# A nanobody against Brucella abortus invasion protein B

The target is invasion protein B homolog BruAb1_0366, from Brucella abortus biovar 1.

Target sequence: ASLPGGASTLQETYQDWTVSCQSQKDTTACVMRQEQSSAQTGQRVLTAELRNVAGGKVDGVLLMPFGLDLAKGASLKIDDTAGPNLTFSTCLPQGCLAPVSFDAKQVAALKSGTNINVTTTALSPSQPVAFKISLKGFGAALDRIQALTK

Starting nanobody, numbered sequentially along its chain: QVQLVETGGGLVQPGGSLRLSCTASGFPFFFYSMHWVRQAPGKGLEWLSSINGDGSDTSYADSVKGRFTISRDNAKNTLYLQMNSLQPDDTAVYFCARDLLALIRGALAYWGQGTQVTVSS

All structures and changes in binding described here are computational predictions, and none has been checked by experiment.

## Trial 1: L101M

The change L101M, in the nanobody's CDR3 loop, is predicted to stabilize the complex greatly, and this variant becomes the current lead. The starting design cannot be placed reliably on the target. With methionine, the nanobody takes up a defined position, in which M101 rests against target residues E49, G60 and V61, all in β-strands.

Both side chains are hydrophobic, but methionine is unbranched and more flexible, so it may fit better against the surface around the target's glycine. Without a dependable model of the leucine, that remains an inference.

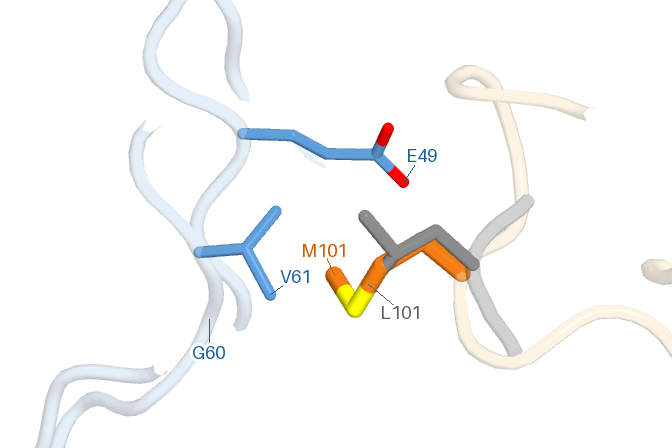
The L101M site, with the old side chain in gray, the new one in orange, and target residues E49, G60 and V61 in blue. In every panel, a dashed line is a polar contact in that particular model; the description keeps to bonds found in a majority of the models.

## Trial 2: G53Q/L103Y

Combining G53Q in CDR2 with L103Y in CDR3 is expected to enhance affinity, and both changes are carried forward. The nanobody's G53 only grazes target Q22, whereas glutamine supplies a side chain that lies against it. Y103 keeps the leucine's contacts with target V31, R33 and E49, including a backbone hydrogen bond to E49, and also reaches S20.

Each new residue covers a little more of the target, which plausibly explains the gain. Because they arrive together, neither can be given the credit.

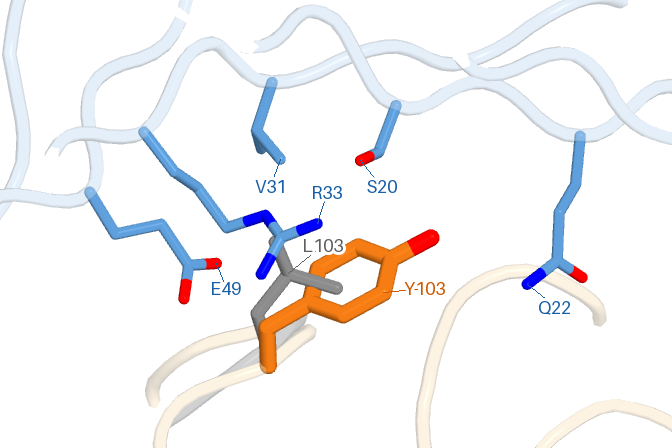
The L103Y change beside target residues S20, Q22, V31, R33 and E49.

## Trial 3: Y103E

Y103E is strongly disfavored by the calculation, so the current lead keeps its tyrosine. That residue spans target S20, V31, R33 and E49, while the glutamate variant has no trustworthy binding geometry. A carboxylate could in principle pair with target R33, but it would also sit near the acidic E49 and offer little to the nonpolar V31. Charge repulsion and loss of the ring may both contribute.

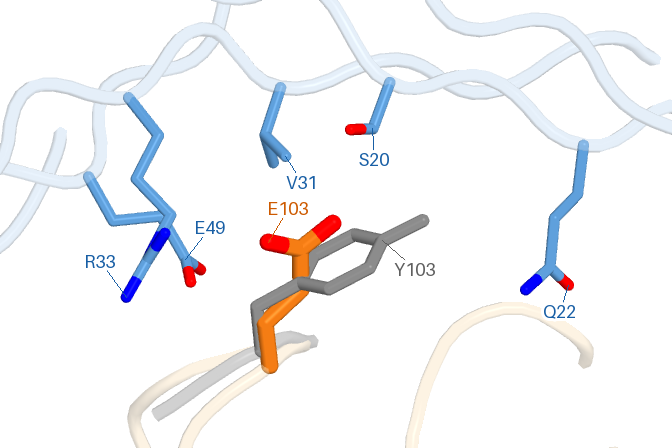
Y103E shown with S20, Q22, V31, R33 and E49 of the target.

## Trial 4: Y103F

Removing the tyrosine hydroxyl through Y103F is predicted to be harmful, and the change is dropped. Phenylalanine touches the same target residues and retains the backbone hydrogen bond to E49, so the local contacts do not explain the loss.

Elsewhere, nanobody Y32 gains a hydrogen bond to target R51, and nanobody N74 gains a backbone hydrogen bond to target Q24. The nanobody's R98 also comes close to target R51, and repulsion between these positive charges may offset the new bonds.

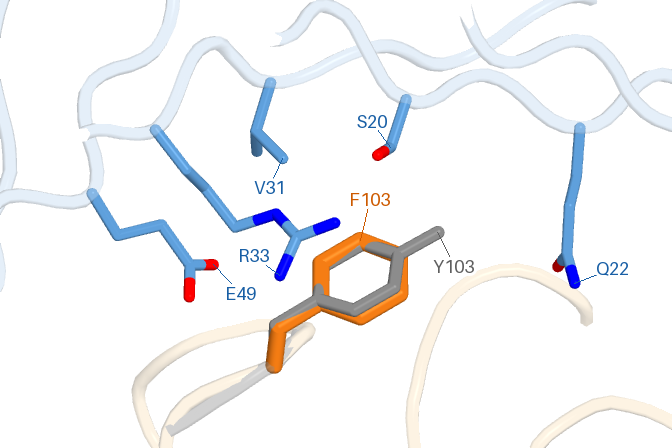
The Y103F site among target residues S20, Q22, V31, R33 and E49.

## Trial 5: M101F

With M101F, the complex is predicted to be greatly destabilized, and methionine stays. The phenyl ring keeps contact with target V61 and reaches L97, but gives up E49 and G60. Other parts of the interface shift too: nanobody D54 and N74 meet target T9 and Q24, respectively, while nanobody P28 leaves target A29. The rigid ring seems unable to lie where methionine does, and may push the nanobody into a poorer fit.

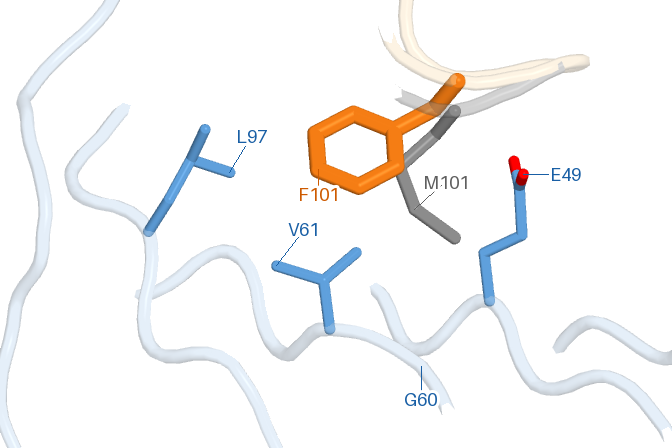
M101F next to target residues E49, G60, V61 and L97.

## Trial 6: F31L

In CDR1, F31L is predicted to be harmless but offers no clear gain, so the current lead is unchanged. The nanobody's F31 lies against target Q22, A29, C30 and V31, of which leucine retains Q22 and A29. Meanwhile, nanobody F30 picks up target T28, and nanobody N74 picks up target Q24. A smaller hydrophobic side chain appears adequate here, perhaps because the added contacts make up for its shorter reach.

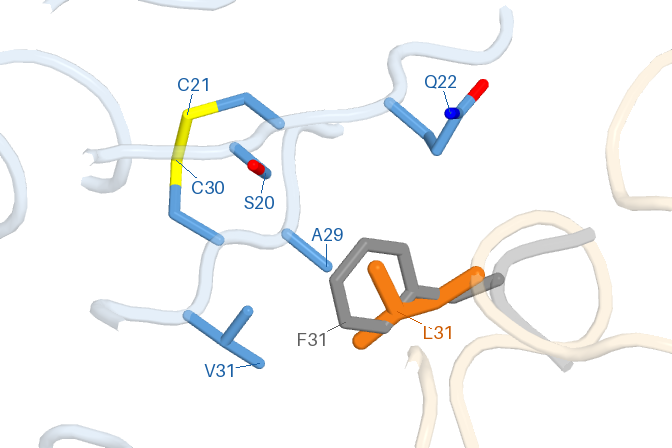
The F31L change with target residues S20, C21, Q22, A29, C30 and V31.

## Trial 7: F30N/R105S

F30N in CDR1 and R105S in CDR3 are together expected to reduce affinity, and neither is kept. The F30 ring covers target Q22, S23, Q24, T27 and A29. Asparagine packs only against Q24, though it forms a hydrogen bond to the S23 backbone and a backbone hydrogen bond to Q24. At nanobody position 105, serine preserves the arginine's backbone hydrogen bond to target Q94.

Further hydrogen bonds link nanobody N74 and N77 to target Q24, and nanobody A75 to target K25, while nanobody Q53 loses its contact with target Q22. The added polar interactions may fail to replace a broad aromatic contact, but the removal of arginine could also matter.

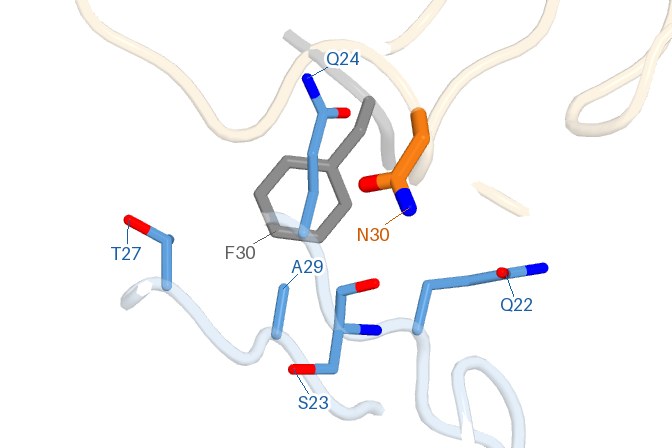
F30N alongside Q22, S23, Q24, T27 and A29 of the target.

## Trial 8: F31V/Y103F

The calculation strongly disfavors F31V/Y103F, and the current lead stands. The variant has no reliable placement, so its contacts cannot be compared with those of the original rings, which both touch target V31. Y103F alone brings a milder predicted loss, suggesting that F31V adds to the damage. Short, β-branched valine may not reach the surface that leucine still covers, although it is not tested alone.

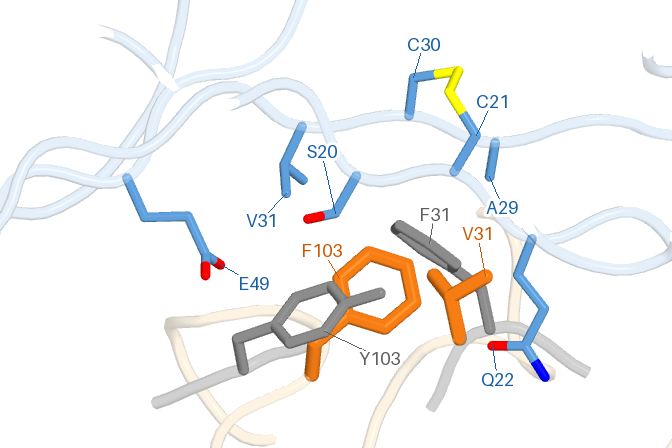
Y103F and F31V with target residues S20, C21, Q22, A29, C30, V31 and E49.

## Trial 9: Y103P

Y103P is predicted to be very harmful and is not adopted. No convincing arrangement of the complex emerges. Proline cannot cover the surface that tyrosine spans, and it also lacks an amide hydrogen and restricts the backbone. It may therefore distort the stretch of CDR3 that hydrogen-bonds to target E49.

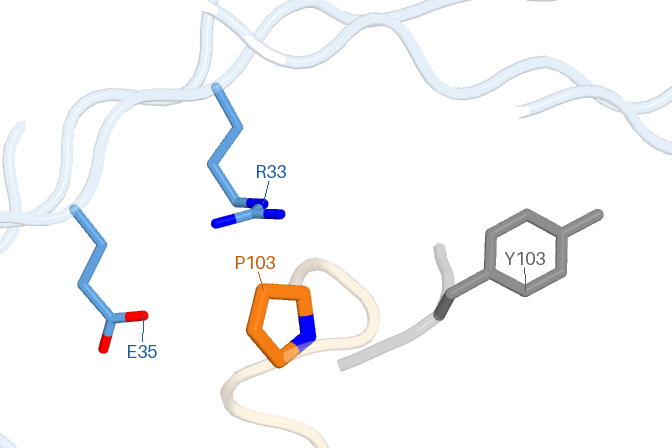
Y103P near target residues R33 and E35, with the previous nanobody superimposed on the new pose.

## Trial 10: M101N

Lower affinity is expected from M101N, so the current lead retains methionine. Asparagine still touches target V61 but loses E49 and G60, probably because it is shorter and more polar. Phenylalanine loses these same contacts, which suggests that position 101 needs reach and flexibility together.

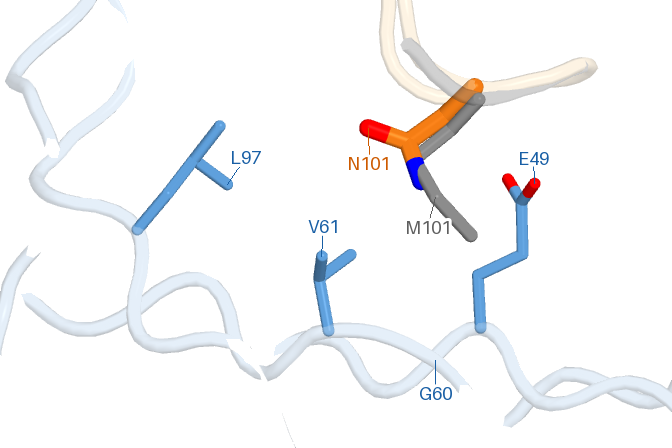
The M101N site with target residues E49, G60, V61 and L97.

## Trial 11: Y103D/R105S

The CDR3 pair Y103D/R105S is predicted to destabilize the complex severely and is set aside. The model is too uncertain to assign contacts to either new residue. Aspartate, like glutamate, replaces the tyrosine ring with a negative charge at a position facing target E49. That makes it the likelier cause, although the effect of R105S is not isolated.

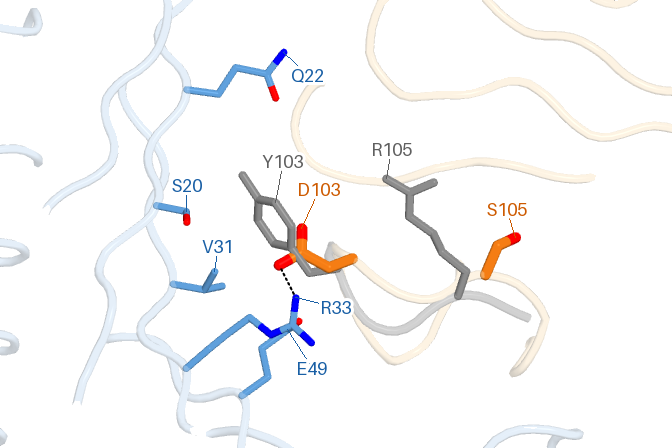
Y103D and R105S shown with target residues S20, Q22, V31, R33 and E49.

## Trial 12: M101F/Y103V

M101F/Y103V is expected to reduce affinity sharply, and the current lead remains in place. Both original side chains lie against target E49, and with both replaced the nanobody finds no well-defined position. M101F already causes a large predicted loss alone, so this trial says little about valine, beyond its failure to rescue the design.

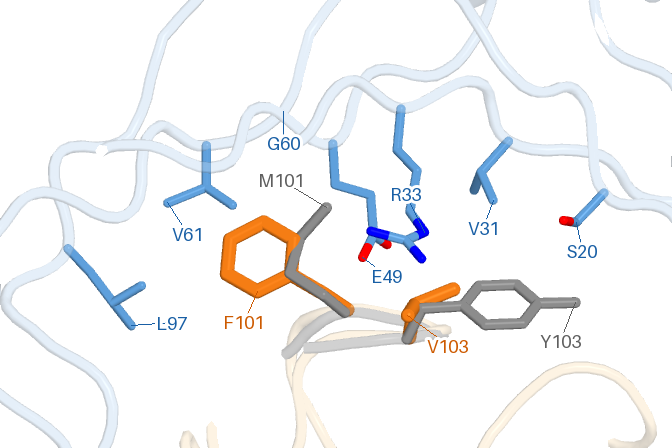
Y103V and M101F with S20, V31, R33, E49, G60, V61 and L97 of the target.

## Trial 13: Q53H

In CDR2, Q53H is slightly favored by the calculation and joins the current lead. Histidine sits against target Q22 just as glutamine does, so the contacts give no clear reason for the gain. Its flat ring may fit the target's amide a little better.

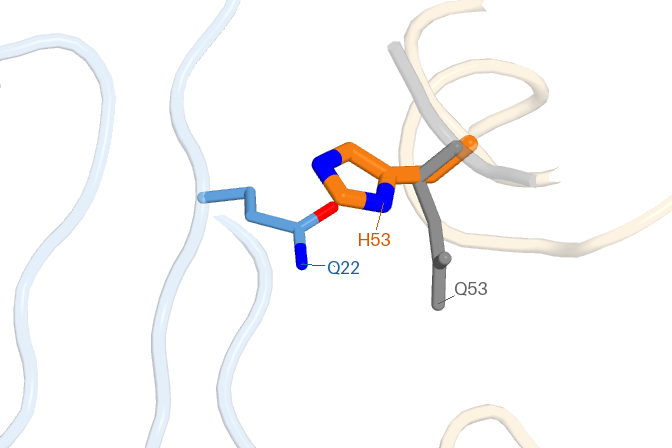
The Q53H change beside target residue Q22.

## Trial 14: F31L/M101F

Made on the lead that now carries H53, F31L/M101F is predicted to be highly harmful, and both changes are discarded. The contacts of nanobody F31 around target A29, and of M101 around target G60, give way to an uncertain arrangement. In the earlier single changes, F31L is about neutral and M101F strongly disfavored, so the ring at position 101 is probably the main cause.

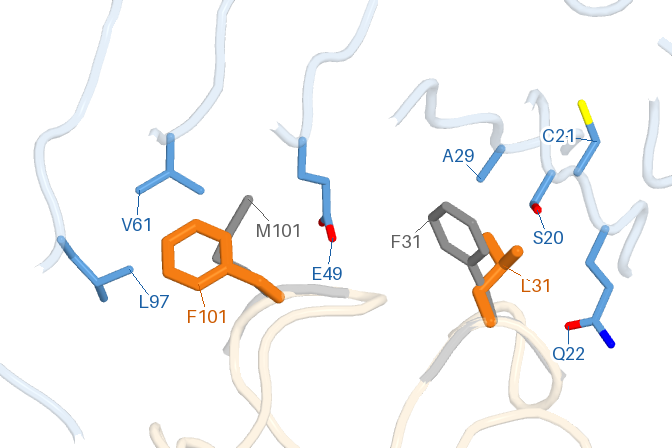
F31L and M101F with target residues S20, C21, Q22, A29, E49, V61 and L97, the previous nanobody being overlaid on the new pose.

## The final design: G53H/L101M/L103Y

The best design combines the changes kept in trials 1, 2 and 13. The calculation favors it strongly over the starting nanobody, and its interface is modelled with moderate confidence.

Final sequence: QVQLVETGGGLVQPGGSLRLSCTASGFPFFFYSMHWVRQAPGKGLEWLSSINHDGSDTSYADSVKGRFTISRDNAKNTLYLQMNSLQPDDTAVYFCARDLMAYIRGALAYWGQGTQVTVSS

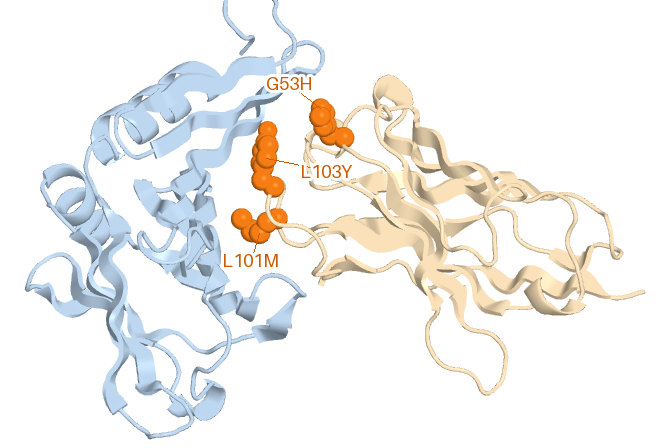
The whole final complex, with the target in pale blue, the nanobody in pale orange, and the side chains introduced by G53H/L101M/L103Y as orange spheres.

## What this target wants from a binder

The predictions favor a binder that lays hydrophobic and aromatic side chains across the target's β-strands. CDR3 centers on target E49, which forms backbone hydrogen bonds with nanobody A102, Y103 and I104, while I104 also rests against target T47 and E49. Flexible methionine is the preferred residue at position 101, where it reaches target E49, G60 and V61. Tyrosine is preferred at position 103, covering target S20, V31, R33 and E49. In the final model it also hydrogen-bonds to target Q22, a possible reason for its advantage over phenylalanine.

In CDR1, P28, F30 and F31 cover the strands around target Q22 and A29. The predictions support keeping phenylalanine at position 30, though the evidence comes from a paired change, and accept either phenylalanine or leucine at position 31. In CDR2, histidine at position 53 contacts target Q22 and has a slight edge over glutamine.

The calculation argues against leucine, phenylalanine and asparagine at position 101, and against glutamate, proline and, less strongly, phenylalanine at position 103. F30N, F31V, Y103D, Y103V and R105S appear only in disfavored pairs, so they warrant caution without individual blame. New hydrogen bonds elsewhere do not rescue the variants that gain them, and the predictions favor keeping the close fit around target E49, Q22 and A29.